Researcher: The target is a DUF1858 domain-containing protein from Bacteroidales, possibly a single domain of it.

Target sequence: MSINKYTPIHRVLTTYPQLIHRLVKRDSRYVSLINPVSTCTLGHCTTIESIAFTVGDDMETLLTYLKGEMEREDIQFKY

Starting minibinder, 88 residues: NALKELKRNARLLKDEYKKTGRVNYEVLIAVNYWLGESGGKEAYKVAAKLYKFFKKFKSKEADEAARSILRTVKSMPDSEEFEKFLKQ

The predicted pose of the binder on its target:
């Protein structure tokens, strides 16, 4: 899948669920992603830009990281 | 306690889908996380029950949830236990 700063982070992490462990281990500021506090699916999906801002991370760094990890999974999963 | 968190989030995920017809993706992410952290026979049993629950529905969101759970399980050691519980 193709992503940008407006992509909901939950779309990435449900498609590539292996990444949640890697992201939290890389940067514990993202531990909030495993503590669901938002409403049901009619609620808002936090974008890559928004979650990076919320935890104090650099959005471009996060986006680049996710793109790289998704590409790595696509290669391994294919085989 | 990863297994306790897995069971709690699995219950929340099913209950919200039953009430709303929608998948709470934040809870699904937590389920997948605690599946990987817990591992073991009981975690595979929970995963199999969740997978079968969502596979009963014809919705795109239910299919996405089921595939996400399967993808998590397939990345875990001893995933053959999962298939045993699918047959139950």

What is the site like?

Modeller: It is largely helical, with hydrophobic target residues L13, I20 and I34 alongside H10, T14, P17, H21 and the loop residue P36. The binder's second helix lies across it, supported by the fourth. All structures and outcomes here are computed predictions, untested by experiment.

Researcher: The starting design is the incumbent until a variant beats it. What do Y25Q, A30L and E37Q do?

Modeller: Computed binding goes down sharply. In the incumbent's second helix, Y25 meets target H10 and T14, A30 meets target I34 and P36, and E37 hydrogen-bonds to target H21. The variant has no reliable placement. Leucine may crowd the alanine's space, but the mutations cannot be separated.

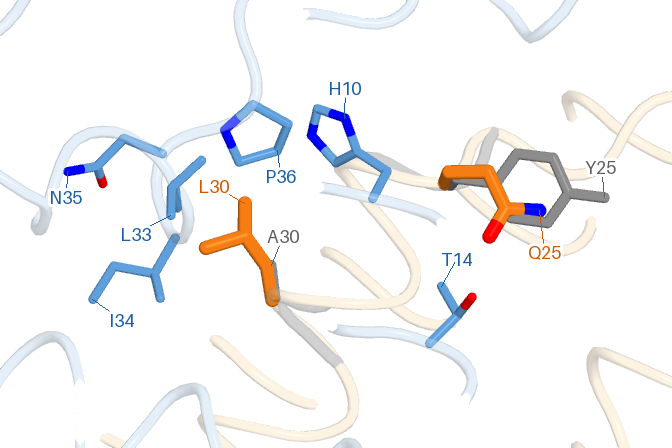
Y25Q and A30L are overlaid on the earlier pose, with old side chains gray, new ones orange, and target residues including H10, T14, I34 and P36 blue. Only one of the repeated predictions is pictured each time, with dashes for its possible hydrogen bonds; the description keeps to bonds found in a majority of the models.

Researcher: What about E16A, N24D and R71Y?

Modeller: The ranking hardly moves. Binder positions 16 and 24 make little or no contact either way. Y71 trades arginine's hydrogen bond to the target's T15 backbone for one to Q18, perhaps an even exchange. The incumbent stays.

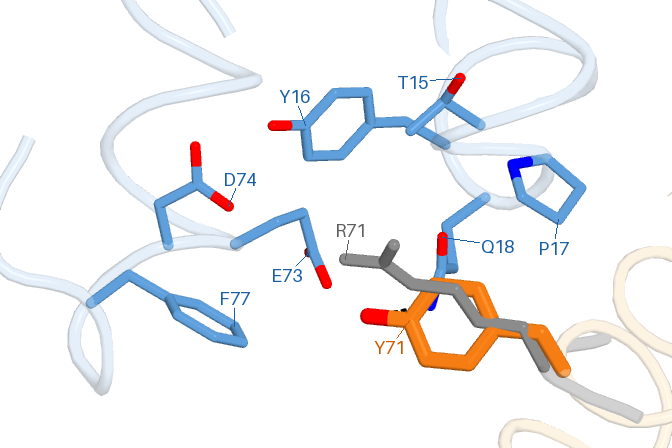
R71Y is shown with target T15, P17, Q18 and F77.

Researcher: And N9Y?

Modeller: It brings a predicted gain and is kept. On the first helix, asparagine only grazes target P36, whereas tyrosine rests against it, and aromatic rings generally pair well with proline. Binder W34 also gains a hydrogen bond to the target's I34 backbone.

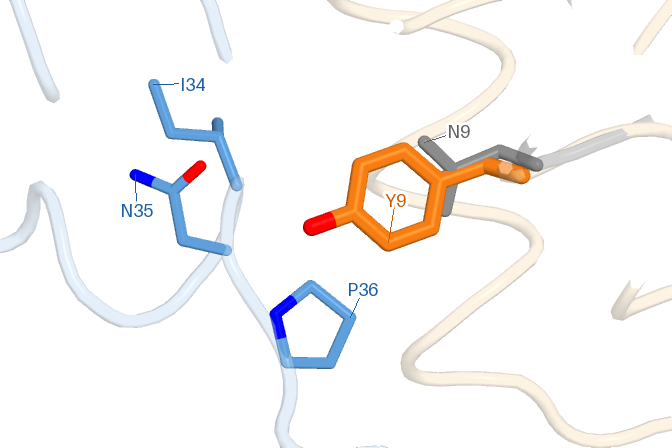
N9Y appears beside target I34, N35 and P36.

Researcher: How do Y9N, Y25K and W34Y fare?

Modeller: Predicted affinity is far lower. Binder N9 barely reaches target P36, binder A30 loses it, and position 34 gives up its hydrogen bond. K25 still touches target H10 and T14. Undoing the previous gain probably contributes, though its share is unknown.

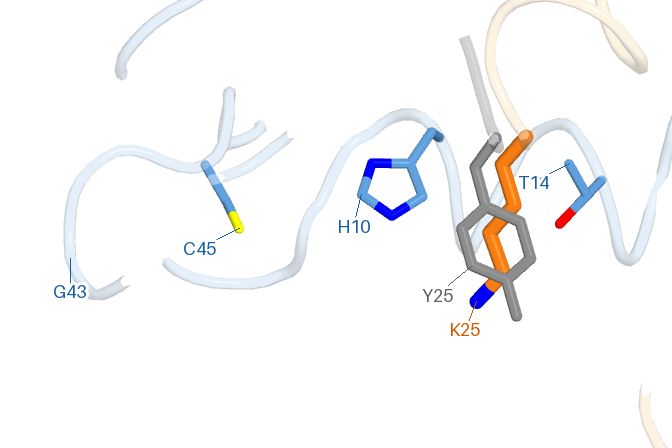
Y25K is drawn with target H10, T14, G43 and C45.

Researcher: What does N24L do?

Modeller: Computed binding is essentially unchanged. This binder loop position goes from brushing target C40 to leaning on target L42, with no evident benefit, so asparagine stays.

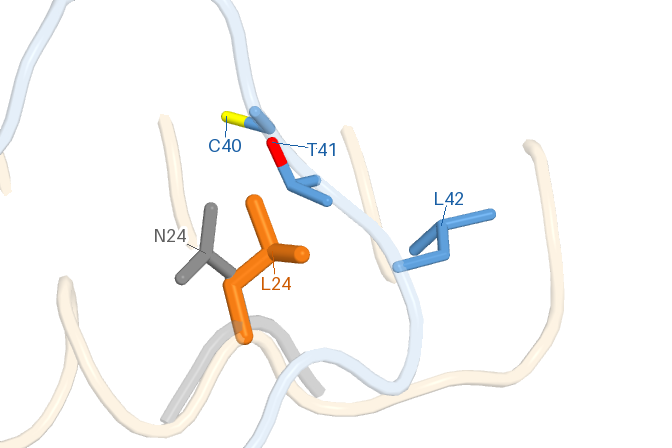
N24L is shown near target C40, T41 and L42.

Researcher: And I29V?

Modeller: This variant ranks higher and becomes the incumbent. Both side chains sit on the second helix against target H10, L13 and I20, so the contacts do not explain the gain. Valine, one carbon smaller, may fit more comfortably.

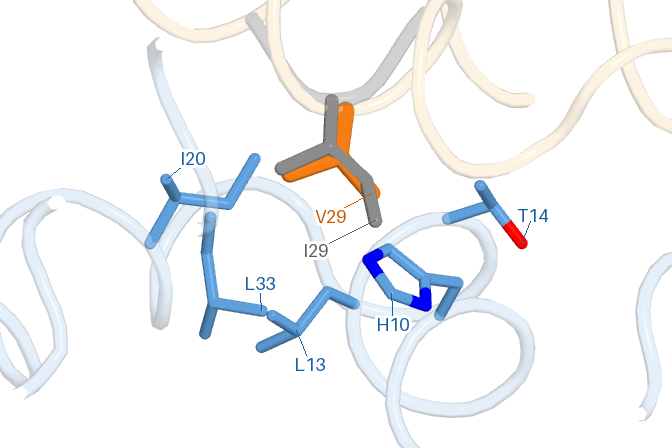
I29V appears among target H10, L13 and I20.

Researcher: What happens with E37L?

Modeller: Predicted affinity holds about level, and the incumbent stands. Leucine keeps glutamate's contact with target H21 but cannot make its hydrogen bond, which suggests that bond is dispensable.

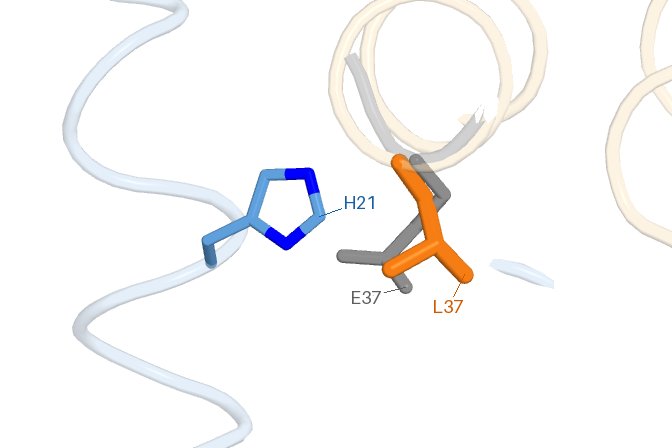
E37L is drawn beside target H21.

Researcher: How about E26T, Y33V and R71M?

Modeller: They give a large predicted loss. In the incumbent, E26 touches target H10, Y33 spans target I20, H21 and I34, and R71 bonds to the target's T15 backbone. The variant cannot be placed with confidence. Losing the broad ring is a plausible cause, but is not isolated here.

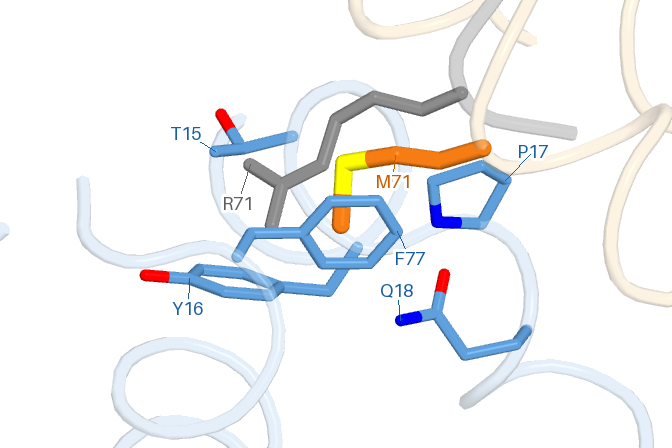
R71M is shown with target T15, P17 and F77.

Researcher: And S75P?

Modeller: It ranks about the same and is left out. Serine and proline both only skim target Q18, with proline also grazing target F77. Proline often disrupts helices, but this peripheral spot on the fourth helix seems to tolerate it.

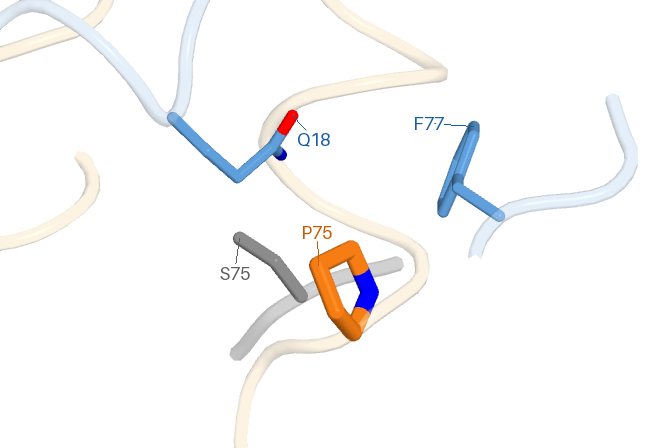
S75P appears near target Q18 and F77.

Researcher: What does Y33R do?

Modeller: Computed binding goes down steeply. Tyrosine covers target I20, H21 and I34, while the arginine variant has no dependable pose. As a single mutation, this points to binder position 33 itself: a flexible, charged side chain probably cannot replace a ring on that largely hydrophobic patch.

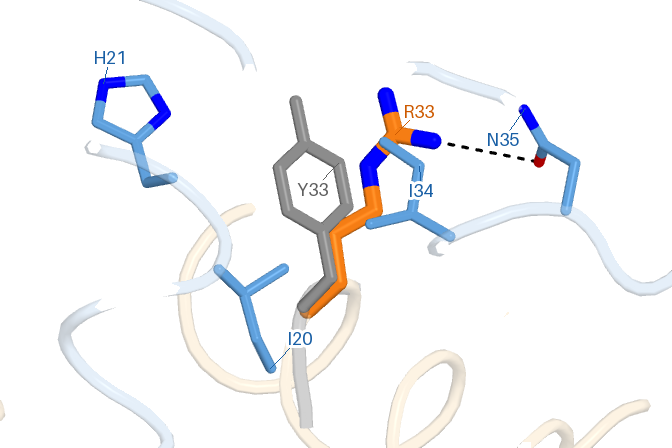
Y33R is drawn with target I20, H21 and I34.

Researcher: And V29W?

Modeller: It underperforms badly in silico. Valine nestles against target H10, L13 and I20, and with tryptophan no convincing complex emerges. Given that valine also beats isoleucine, the space is probably tight.

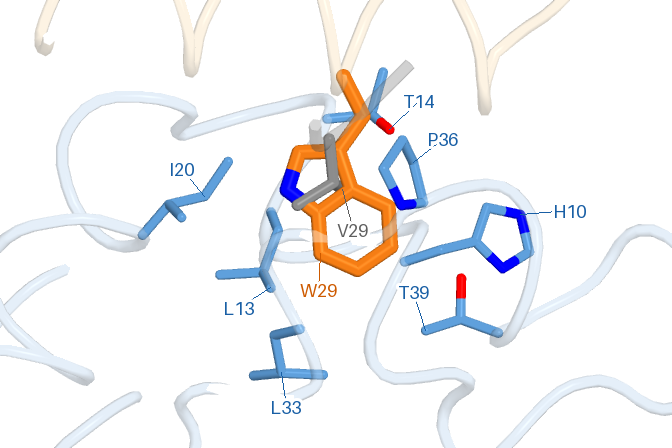
V29W is shown among target H10, L13, I20 and L33.

Researcher: What about R71W?

Modeller: There is no clear predicted change, so arginine stays. Tryptophan keeps contact with target P17 and F77 and adds Q18. It drops the hydrogen bond to the target's T15 backbone, but binder R67 picks one up there, possibly compensating.

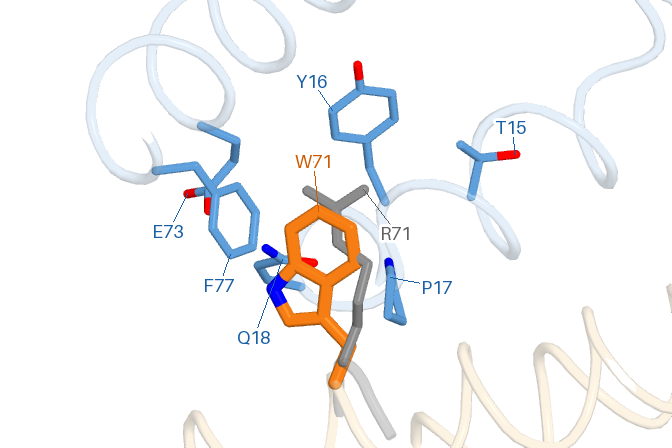
R71W appears with target T15, P17, Q18 and F77.

Researcher: How do E26P, V27I and R71K fare?

Modeller: The variant outperforms the incumbent in silico, and all three carry forward. P26 keeps target H10 and adds the target loop residues G43 and H44. I27 settles against target P36, which valine hardly reaches, and K71 preserves the bond to the target's T15 backbone. Proline often suits the start of a helix, and closer loop packing may help, but no mutation can be credited alone.

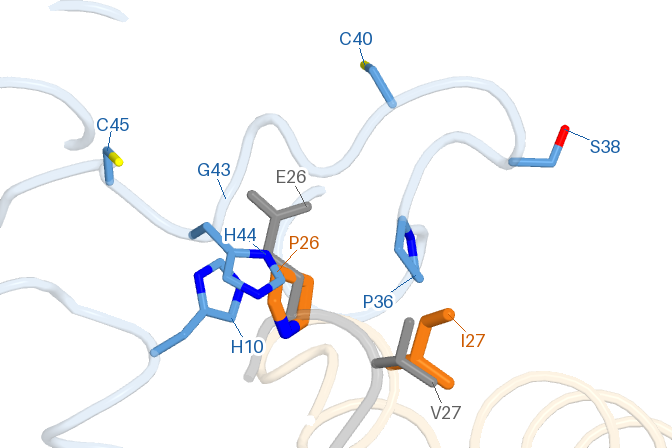
E26P and V27I are drawn with target H10, P36, G43 and H44.

Researcher: What about A30W, Y33T and S68F?

Modeller: That variant ranks far lower. The incumbent has A30 against target I34 and P36, Y33 over target I20, H21 and I34, and S68 hydrogen-bonded to the target's T14 backbone. The new pose is too uncertain to read. Added bulk, the missing ring or the lost serine hydroxyl could each matter.

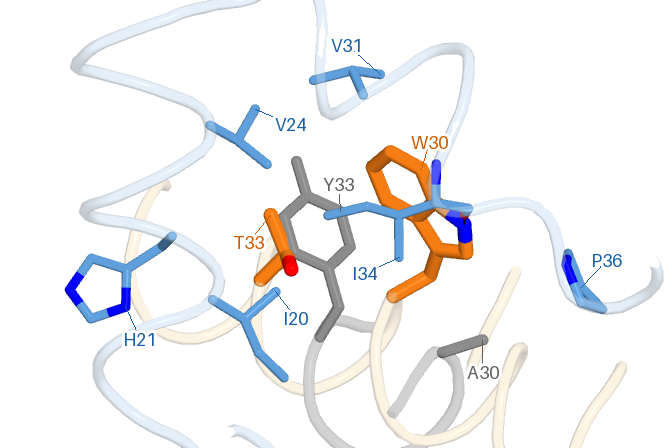
Y33T and A30W are shown with target I20, H21, I34 and P36.

Researcher: And K41E, Y44L and K58P?

Modeller: Computed binding stays about where it is, and none is kept. These positions, in the binder's third helix and a loop, make no lasting target contact before or after.

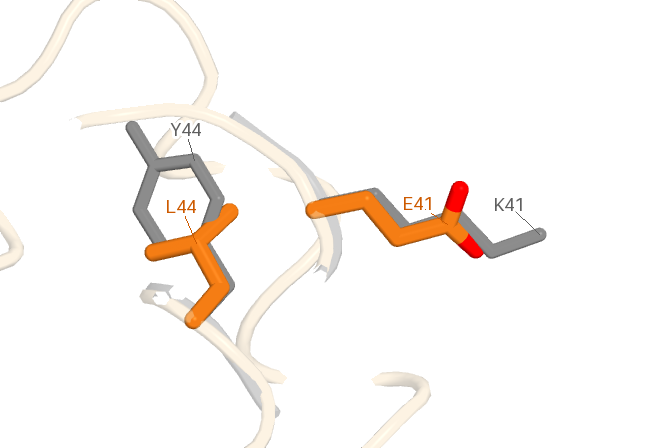
K41E and Y44L appear with no target residue close enough to draw.

Researcher: What does K4R do?

Modeller: It roughly ties with the incumbent, which stays. Neither side chain at this first-helix position engages the target steadily, and the charge is conserved.

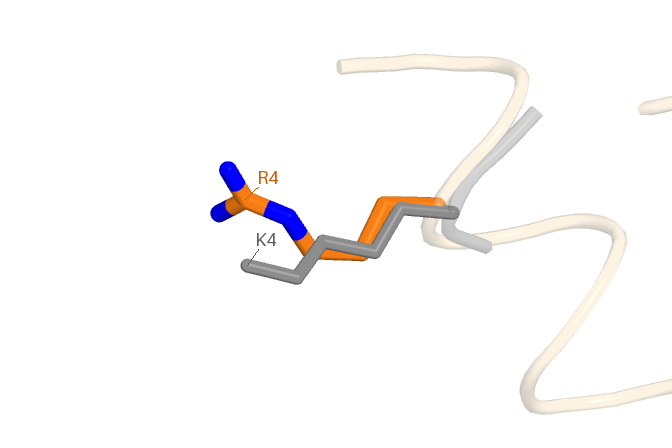
K4R is shown with no target residue within drawing range.

Researcher: How about I27T, E64L and S68T?

Modeller: The predicted loss is large. T27 still touches target P36 and T68 keeps the bond to the target's T14 backbone, but L64 loses glutamate's salt bridge with target R11. Binder Y25 loses that arginine too. Releasing it may be the cost, though either threonine could contribute.

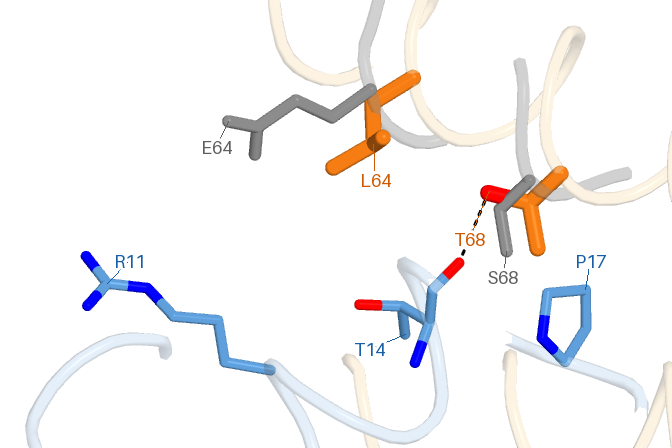
S68T and E64L are drawn with target R11, T14 and P17.

Researcher: And V29I, A30N and T72S?

Modeller: Predicted affinity is much lower. I29 keeps valine's contacts and S72 gains a firmer contact with target P17, but binder positions 30 and 27 both lose target P36. Isoleucine is already the less favored choice at 29, and a larger, polar residue at 30 may disturb the fit further.

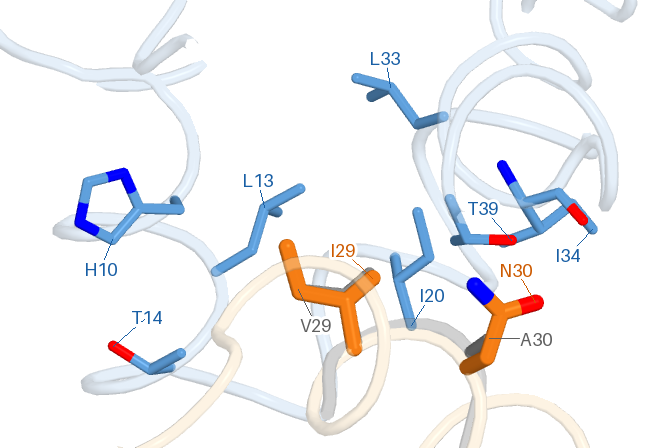
V29I and A30N appear with target H10, L13, I20 and I34.

Researcher: What happens with N24I?

Modeller: It ranks lower. In this incumbent, N24 lies against target H44, and isoleucine loses that contact. The earlier, neutral variants at this position come before that contact appears, which may explain the difference.

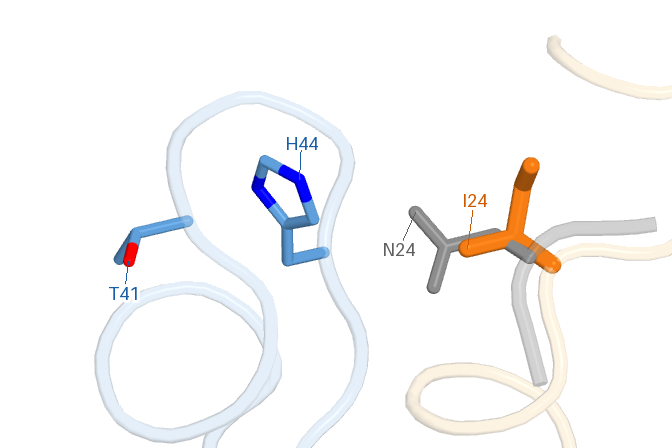
N24I is shown near target T41 and H44.

Researcher: Which design comes out on top?

Modeller: The one carrying N9Y, E26P, V27I, I29V and R71K. It ranks far higher than the start and has a confidently predicted interface.

Its sequence: NALKELKRYARLLKDEYKKTGRVNYPILVAVNYWLGESGGKEAYKVAAKLYKFFKKFKSKEADEAARSILKTVKSMPDSEEFEKFLKQ

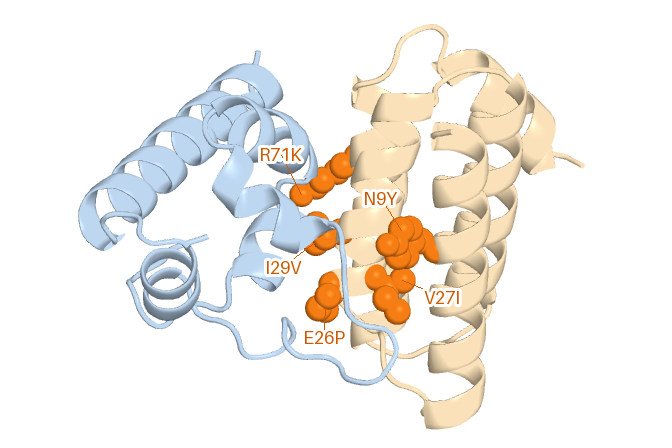
The final complex shows the target in pale blue and the binder in pale orange, with side chains that differ from the start as orange spheres.

Researcher: So what does this target want from a binder?

Modeller: The predictions favor a closely fitting, mostly hydrophobic second helix: compact valine at 29 against target H10, L13 and I20, and tyrosine at 33 across target I20, H21 and I34. They also favor tyrosine at binder position 9 against target P36. Single mutations support all three.

Less direct evidence, from combined mutations, favors small A30 and hydrophobic I27 beside target P36, P26 against target G43 and H44, and Y25 over target R11 and T14. Around that core, the favored design keeps polar side chains: E64 pairs with target R11, S68 and K71 bond to the target backbone, and N24 rests on target H44. Binder positions 37 and 71 tolerate some change, and the mutations away from the interface make little difference.

The predictions disfavor bulk at binder position 29, arginine at 33 and isoleucine at 24. With less certainty, they also argue against enlarging A30 or giving up the salt bridge from E64.